Student: The target is a DUF6881 domain-containing protein from Actinomycetes, possibly a single domain of it: MEYIRVDWIHELEDEPVTYLSEIGEGRYEIRKVQIFRDGRTEWADAEHETATVGLSEIPFLSLEEIDSQSEFVSSLISAEDFEQAWIRARES

The starting binder is this antibody Fv: VH: EVQLQESGPGLVKPGGSLSLSCAASGFTFSRNQMSWVRQTPERGLEWVAYIGKRGRTTYAPSTVKGRFTVSRDNAKNTLYLQMNSLTSEDTAVYYCAAKADTPFLPLYYWGQGTLVTVSS VL: DIQMTQSPASLSASVGDRVTITCRASENIYYDLAWYQQKPGKSPKLLVYNAAYLEEGVPSRFSGSGSGTDFSLTISSLQPEDFATYYCQHYDSAVYTFGSGTKLEIK

Predicted structure:
């Protein structure tokens, strides 16, 4: 399991500013938390996808590929940090 | 299989209006950012308008003079472009296009294009 | 506004040739550049994203390079199916700018 944070630098009001992803086999996302500028969150897993949030339908890009774009900054996070964000998103 | 299908070709007189639609299938439309891109032999590809997953819009400066409006109906998996006050410079092939389900890639899925002709 | 200057406008080459197409941005765009291929009567197809990463299924004879303001697309050994028009594109979160295109023709 790999846990990835991606910060997205933009001025759009309707897109997340932070993605937290749990990455499994084949680099497919298995859990996701999206965080918006106002602190609102959305989340997804295999049993819960909505019209506005769902798991990536393609393999997750490498950190190097994501960081090659000026709008994105990626980093690894701990399983504990991901789990805390996951619990908070589900409680909202 | 992802498919984007623009409405059929249109012929409009200068000063007129036309509404384009783009039907989407094979991907989760509501979770994808959508754009309209147009093309002429002399100008090539030109981005026209963008609409985000939640309905926020951005327009290219050349088209932002209050003439074009992009919209979407997520229940019908359909993207729209309302074009008003048309001139001959708006004659082009119009494509609908989408990013993949991630913001990390540029325009990934493209429709076949539909010809709009503005002439007397 | 960022402007993309693409050259040459057209290029004639033979099967097996090595060809290079260039694209210049009016200001630093880092690596935020894509290349598309378009065949007559067809829609554009993504070849390269983030300046140098090949999209899945794109033959390895294609390569992208560059950063900042100067970018290139190279085809190392031209094949019959590669005769097409090629476009570079700068992109950010919601704004796109295309180059004027390079038509690659059979000699």
């Amino acid at each position: 399991m790999e846990y990835i944070r991606v910060d997205w630098i933009h001025e759009l009001e309707d897109e997340p500013v932070t993605y937290l992803s749990e990455i499994g086999e084949g680099r497919y996302e298995i859990r996701k938390v999206q965080i918006f500028r106002d602190g609102r969150t959305e989340w997804a897993d295999a049993e819960h996808e909505t019209a506005t949030v769902g798991l990536s339908e393609i393999p997750f890009l490498s950190l190097e590929e994501i960081d090659s774009q000026s709008e994105f900054v990626s980093s690894l996070i701990s399983a504990e940090d991901f789990e805390q964000a996951w619990i908070r998103a589900r409680e909202s | 299989e992802v498919q984007l299908q623009e409405s059929g070709p249109g012929l409009v007189k200068p000063g007129g209006s036309l509404s384009l639609s783009c039907a989407a299938s094979g991907f989760t439309f509501s979770r994808n950012q959508m754009s309209w891109v147009r093309q002429t032999p002399e100008r090539g590809l030109e981005w026209v308008a963008y609409i985000g997953k939640r309905g926020r819009t951005t327009y290219a400066p050349s088209t932002v003079k209050g003439r074009f409006t992009v919209s979407r109906d997520n229940a019908k998996n359909t993207l729209y472009l309302q074009m008003n006050s048309l001139t001959s410079e708006d004659t082009a092939v119009y494509y609908c296009a989408a990013k993949a389900d991630t913001p990390f890639l540029p325009l990934y899925y493209w429709g076949q294009g539909t010809l709009v002709t503005v002439s007397s | 506004d960022i402007q993309m200057t693409q050259s040459p406008a057209s290029l004639s080459a033979s099967v097996g040739d090595r060809v290079t197409i260039t694209c210049r941005a009016s200001e630093n765009i880092y690596y935020d550049l894509a290349w598309y291929q378009q065949k007559p009567g067809k829609s554009p197809k993504l070849l390269v994203y983030n300046a140098a990463y090949l999209e899945e299924g794109v033959p390895s004879r294609f390569s992208g390079s560059g950063s900042g303001t100067d970018f290139s697309l190279t085809i190392s050994s031209l094949q019959p199916e590669d005769f097409a028009t090629y476009y570079c594109q700068h992109y950010d979160s919601a704004v796109y700018t295309f180059g004027s295109g390079t038509k690659l023709e059979i000699k």

Where do they meet?

Tutor: VH CDR-H1 and CDR-H2 face acidic target loops around Asp14 and from Glu49 to Glu57. CDR-H3 reaches a hydrophobic patch that includes the target's Val6, Trp8, Tyr19, Phe60, Ile66 and Phe72, while VL lies mainly along its Glu65 to Glu71 stretch. All structures and changes in binding here are predictions, not measurements.

Numbering is sequential along each chain. Antibody residues carry VH or VL, and unprefixed residues are the target's. Each mutant is compared with the reference, the best design so far.

Student: What does VH A100V do in CDR-H3?

Tutor: Predicted affinity is essentially unchanged, so the reference stays. Alanine only grazes Ile58, and the larger valine gets no better purchase on it. Next door, VH Asp101 eases away from Glu57, giving up both some packing and a close approach of like charges.

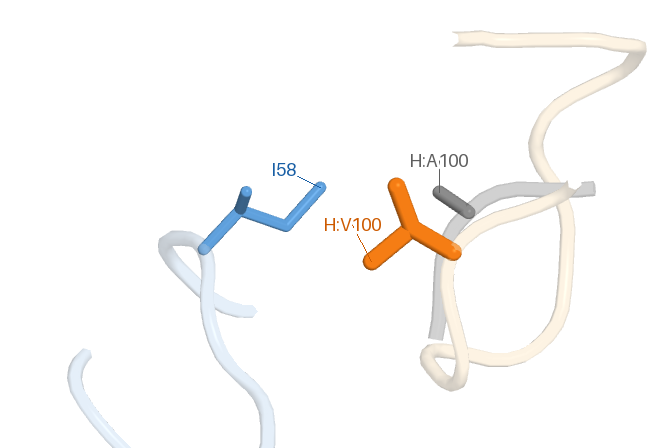
VH A100V beside target Ile58, with the old side chain gray, the new one orange and target residues blue. In every panel, a dashed line is a polar contact in that particular model; the description keeps to bonds found in a majority of the models.

Student: And VH G52F, in CDR-H2?

Tutor: It scores level with the reference and is not kept. Glycine has no lasting contact, whereas phenylalanine lies against Leu12 and Glu15. VH Asp101 loses its packing on Glu57, however. There is apparently room for a ring here, but filling it brings no net gain.

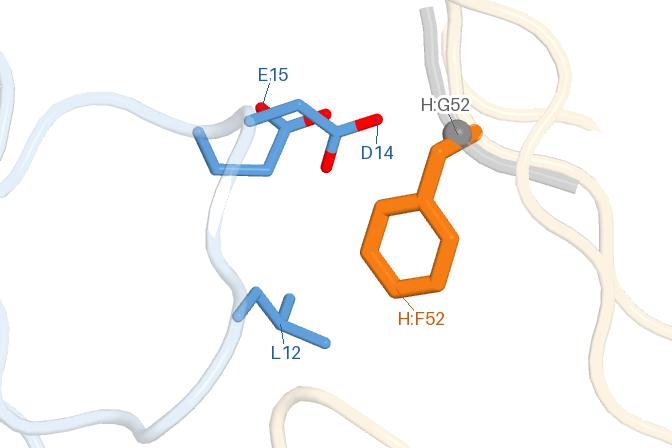
VH G52F with target Leu12, Asp14 and Glu15.

Student: VH Asp101 sits near the negative Glu57. What about D101S?

Tutor: Computed binding goes down. Serine removes the like-charge pairing and keeps the hydrogen bond to the Glu57 backbone, but it no longer packs against Ser56. The aspartate's fit may be worth more than its repulsion costs, so it stays.

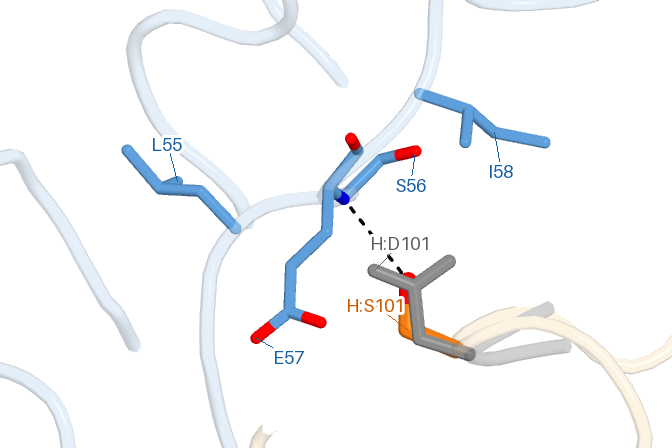
VH D101S with target Leu55, Ser56, Glu57 and Ile58.

Student: How does VL N50K fare in CDR-L2?

Tutor: The calculation strongly disfavors it. Asparagine hydrogen-bonds to Ser68 and the Glu65 backbone and rests against Gln69. With lysine, no reliable complex is predicted, so there are no new contacts to read. A long, charged side chain probably cannot replace a compact amide here, even beside an acidic residue.

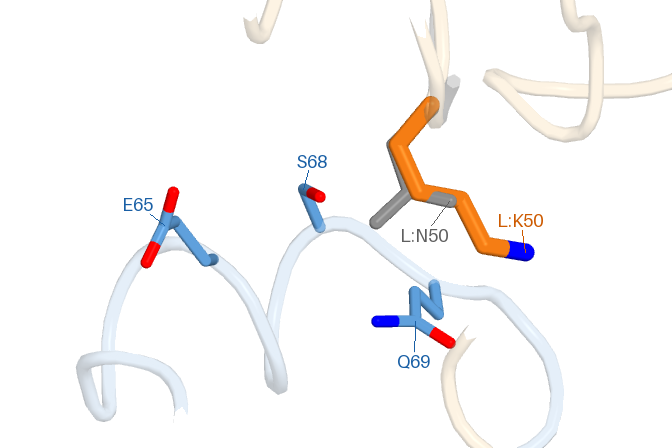
VL N50K with target Glu65, Ser68 and Gln69.

Student: What happens with VH K53Y and VL D32Y together?

Tutor: Predicted affinity falls sharply, and the binding arrangement becomes uncertain. In the reference, VH Lys53 only skirts Glu15 and nearby residues, while VL Asp32 in CDR-L1 hydrogen-bonds to both the side chain and backbone of Ser70. Disrupting those bonds is a plausible cause, but neither substitution can be blamed alone.

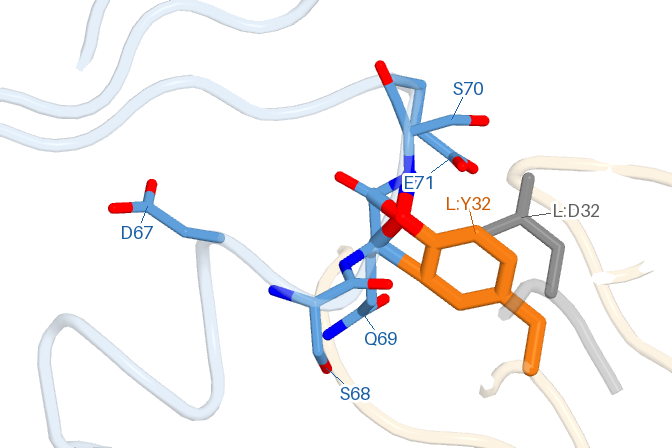
VL D32Y with target residues Asp67 through Glu71.

Student: What about VH S30D in CDR-H1?

Tutor: This mutant scores below the reference. Serine hydrogen-bonds to the Ala51 backbone; aspartate still touches Ala51 but loses that bond. A hydroxyl can donate a hydrogen bond and a carboxylate cannot, which may be the difference.

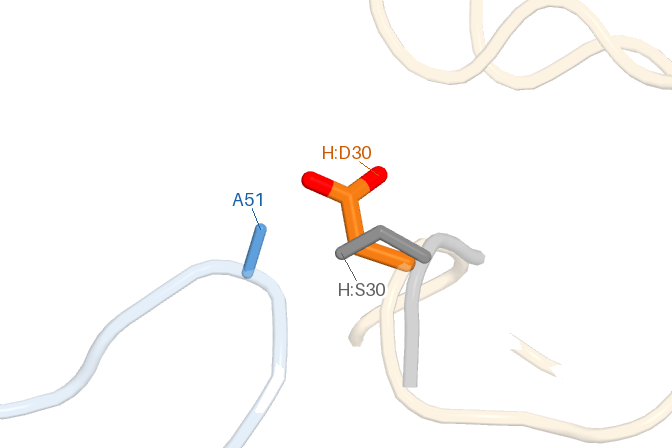
VH S30D beside target Ala51.

Student: VL Asp92, in CDR-L3, is close to Glu71. What does D92Y do?

Tutor: It is predicted to impair binding severely, leaving no trustworthy model of the complex. The aspartate's only notable contact is that like-charge approach, so the contacts do not explain the loss. Tyrosine may be too bulky, or aspartate may help shape the loop.

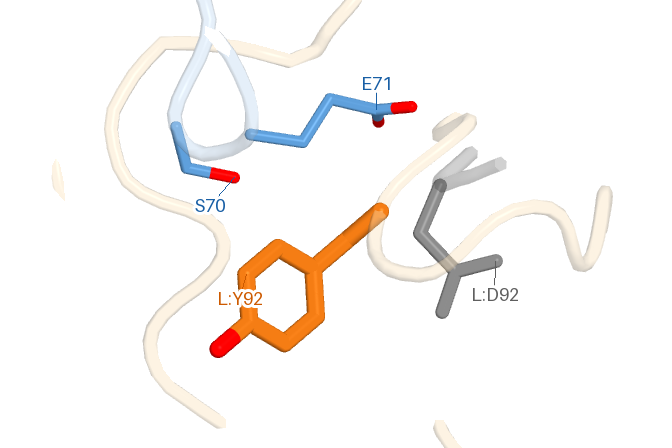
VL D92Y with target Ser70 and Glu71.

Student: And reversing a charge in CDR-H2, with VH R56D?

Tutor: Predicted affinity rises, and this becomes the reference. Arginine merely brushes Glu13 and Asp14, and aspartate makes no persistent contact, so the benefit seems indirect. VH Lys53 gains a backbone hydrogen bond to Asp14 and packs against Glu15, while VH Tyr59 meets Leu12. Meanwhile, VH Thr28 and VH Arg31 release Glu57, and VH Arg54 loses its bond to the Asp14 backbone. The loop may simply settle better, a result that charge alone would not suggest.

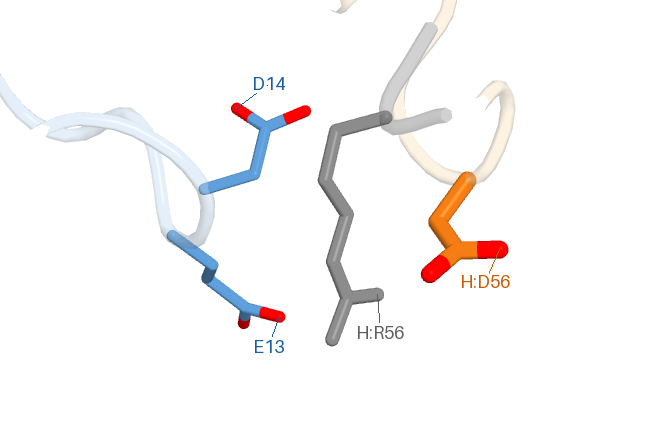
VH R56D with target Glu13 and Asp14.

Student: What comes of adding VH K53R and VH T102D?

Tutor: The pair is disfavored by the calculation and dropped. VH Lys53 now has a salt bridge to Glu15 as well as its bond to Asp14; arginine trades these for a hydrogen bond to the Thr52 backbone. In CDR-H3, threonine packs against Ile58, whereas aspartate hardly reaches Ser56 and Phe60. Either the lost salt bridge or a charge near hydrophobic residues could be responsible.

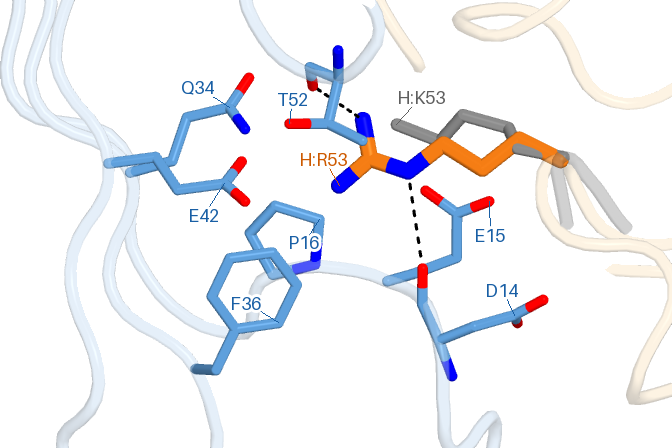
VH K53R with target residues including Asp14, Glu15 and Thr52.

Student: How about VH R31Q with VH F104N?

Tutor: Computed binding drops a long way. VH Arg31 forms a salt bridge with Glu49 and lies along Ala51 to Gly54. Glutamine keeps the hydrogen bond to the Thr50 backbone and adds one to Gly54, but loses the bridge and part of the packing. In CDR-H3, asparagine gives up the phenylalanine's contacts with Val6 and Phe60 and its backbone bond to Gln69. A polar amide probably suits that oily patch poorly, though the two effects cannot be separated.

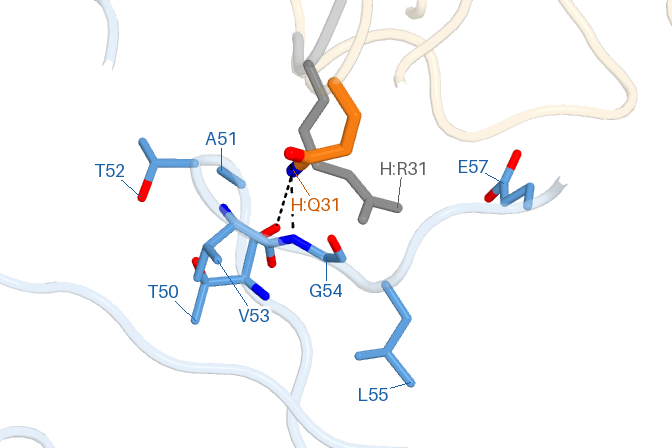
VH R31Q with target residues Thr50 through Leu55 and Glu57.

Student: And VH R31V by itself?

Tutor: It scores below the reference, so arginine stays. Valine touches Thr52 and Val53 but loses the Glu49 salt bridge, the Thr50 hydrogen bond and the packing on Ala51 and Gly54. This suggests the position benefits from both length and positive charge.

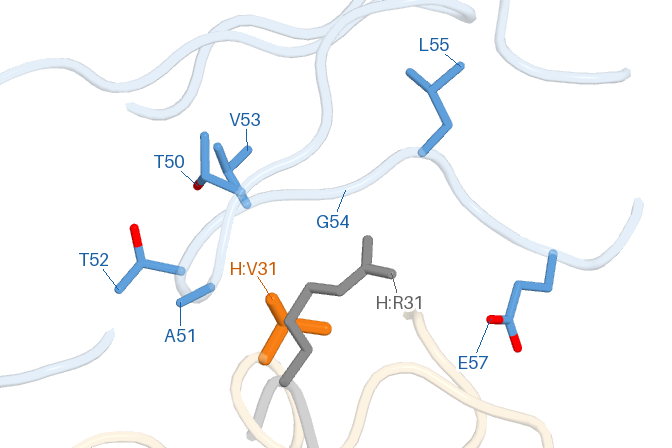
VH R31V with target residues Thr50 through Leu55 and Glu57.

Student: What do VL Y30K and VL Y31G do in CDR-L1?

Tutor: Together they are predicted to improve binding, and both join VH R56D in the reference. Lysine keeps the tyrosine's packing on Ser70 and adds a hydrogen bond to the Asp67 backbone. VL Tyr31 scarcely meets Ser68, whereas glycine bonds to it backbone to backbone. Shedding bulk may let the loop approach more closely, although VL Asn50 loses its Ser68 bond and VH Lys53 its Asp14 bond. The credit belongs to the pair.

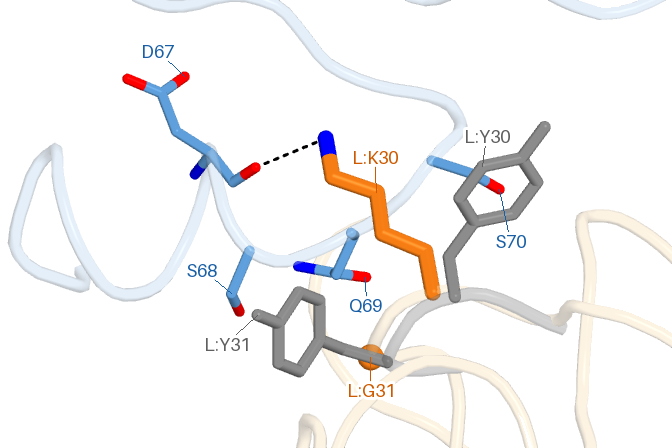
VL Y30K and Y31G with target Asp67, Ser68, Gln69 and Ser70.

Student: What about removing a hydroxyl in CDR-L2, with VL Y53F?

Tutor: Computed binding holds about steady, and tyrosine is retained. Both rings lie against Glu65, and phenylalanine also touches Glu64. The hydroxyl appears to contribute little in this reference.

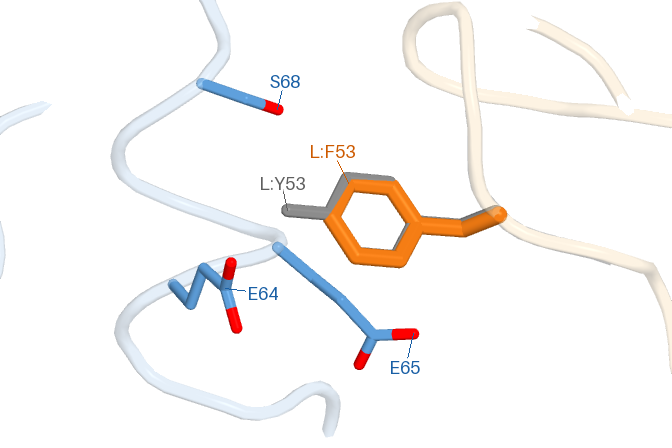
VL Y53F with target Glu64, Glu65 and Ser68.

Student: And VH P103F, in CDR-H3?

Tutor: The calculation favors it, making it the new reference. Proline touches Trp8, Tyr19 and Phe72. Phenylalanine leaves Trp8 but keeps the other two, reaches Val6, Phe60 and Ile66, and bonds through its backbone to Gln69. It takes over Val6, Phe60 and Ile66 from VH Phe104, so a single ring now spans much of the hydrophobic patch, plausibly with a better fit. VH Thr28 and VH Arg31 also regain Glu57, and VH Thr57 bonds to Asp14.

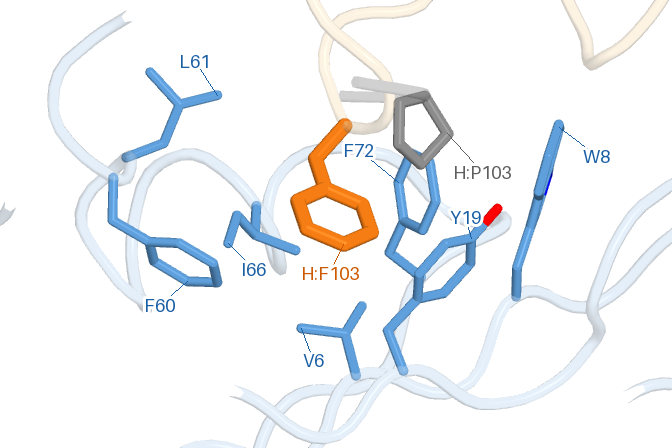
VH P103F with target residues including Val6, Tyr19, Phe60, Ile66 and Phe72.

Student: With VH Phe104 displaced, what does F104V do?

Tutor: Predicted affinity falls, so phenylalanine stays. Both side chains make only glancing contact with Leu61 and Gln69, which does not explain the result. Elsewhere, VH Thr28 and VH Arg31 lose Glu57, and VH Asp56 nears the like-charged Asp14. The ring may help hold the loop in position.

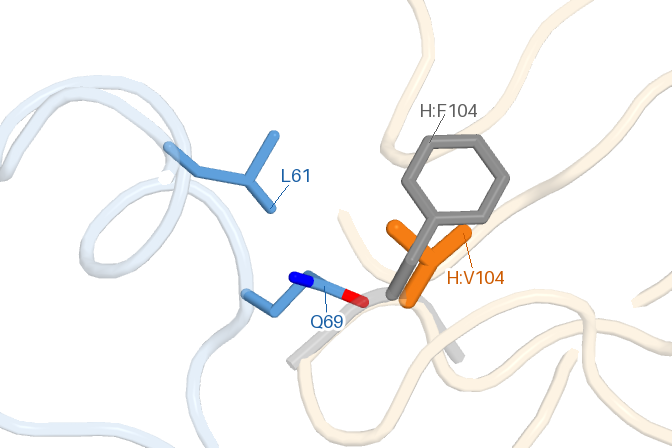
VH F104V with target Leu61 and Gln69.

Student: What of VH K99E with VH T102F, both in CDR-H3?

Tutor: That mutant scores far below the reference. Phenylalanine extends threonine's contact with Tyr19 to Trp8 and Phe72, while glutamate loses lysine's faint touch on Trp8. But VH Gln33 loses a hydrogen bond to Glu15, VH Lys53 its packing there, and VH Leu105 its backbone bond to Gln69. Crowding or added negative charge could be unsettling the interface, and the pair does not reveal which.

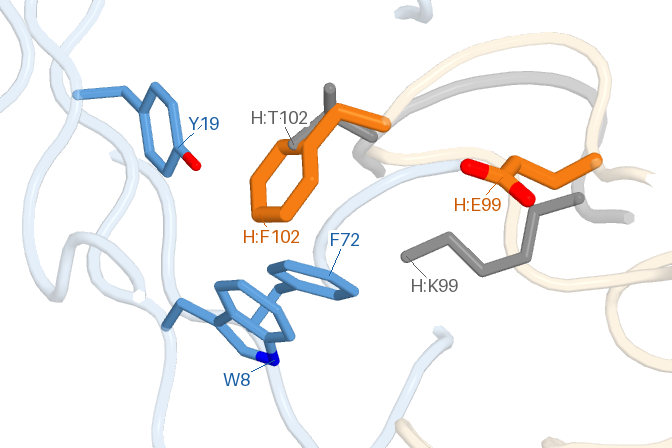
VH K99E and T102F with target Trp8, Tyr19 and Phe72.

Student: And VH R54S in CDR-H2?

Tutor: The calculation finds little difference, so the reference stands. Arginine forms a salt bridge with Glu42 and touches Thr52, but sits close to the positive Arg40. Serine gives all this up and rests against Asp14, while neighboring residues lose some contacts. The arginine's attraction and repulsion may roughly cancel.

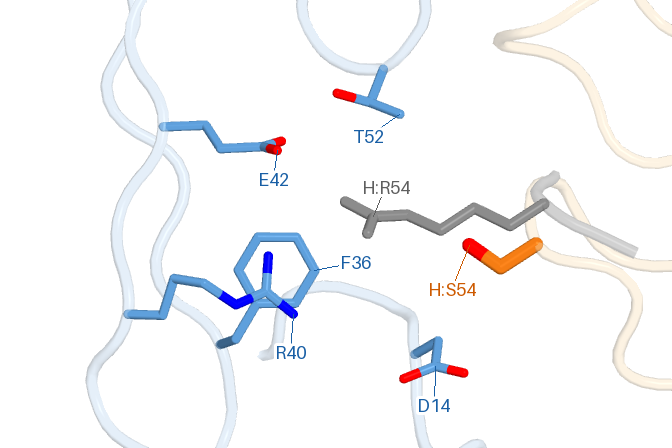
VH R54S with target Asp14, Phe36, Arg40, Glu42 and Thr52.

Student: Which design comes out best overall?

Tutor: The one carrying VH R56D, VH P103F, VL Y30K and VL Y31G. Its predicted binding is far better than the starting antibody's, and its interface is modelled with confidence: VH: EVQLQESGPGLVKPGGSLSLSCAASGFTFSRNQMSWVRQTPERGLEWVAYIGKRGDTTYAPSTVKGRFTVSRDNAKNTLYLQMNSLTSEDTAVYYCAAKADTFFLPLYYWGQGTLVTVSS VL: DIQMTQSPASLSASVGDRVTITCRASENIKGDLAWYQQKPGKSPKLLVYNAAYLEEGVPSRFSGSGSGTDFSLTISSLQPEDFATYYCQHYDSAVYTFGSGTKLEIK

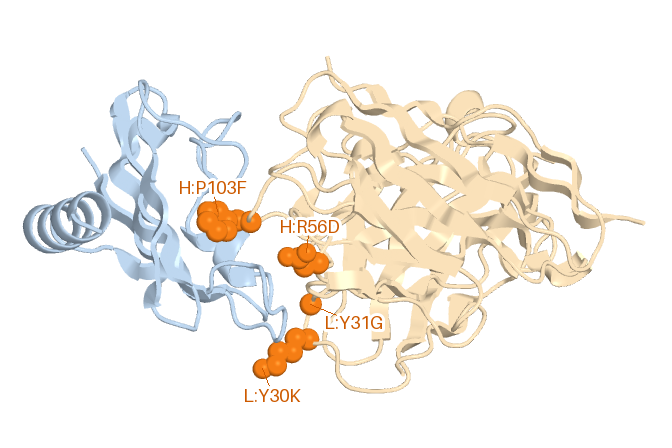
The final complex, with the target pale blue, the binder pale orange and side chains that differ from the start as orange spheres.

Student: So what does this target want from a binder?

Tutor: The predictions favor an aromatic ring at VH 103 against Val6, Tyr19, Phe60, Ile66 and Phe72, with phenylalanine kept beside it at VH 104. Along the Glu49 to Glu57 loop, they favor a small hydrogen-bond donor at VH 30, a long cation at VH 31 and aspartate at VH 101. Near Ser68 and Ser70 they prefer compact polar residues, VL Asn50 and probably VL Asp32, along with the VL Lys30 and Gly31 pair. Lysine at VH 53 appears to suit Glu15, though that evidence comes from paired substitutions.

The predictions argue against lysine at VL 50, tyrosine at VL 92, and assuming that more contact means higher predicted affinity. Above all, they discourage designing by charge alone: on this acidic surface, aspartate is preferred to arginine at VH 56, and replacing either VH Asp101 or VL Asp92, each beside a target glutamate, lowers computed binding.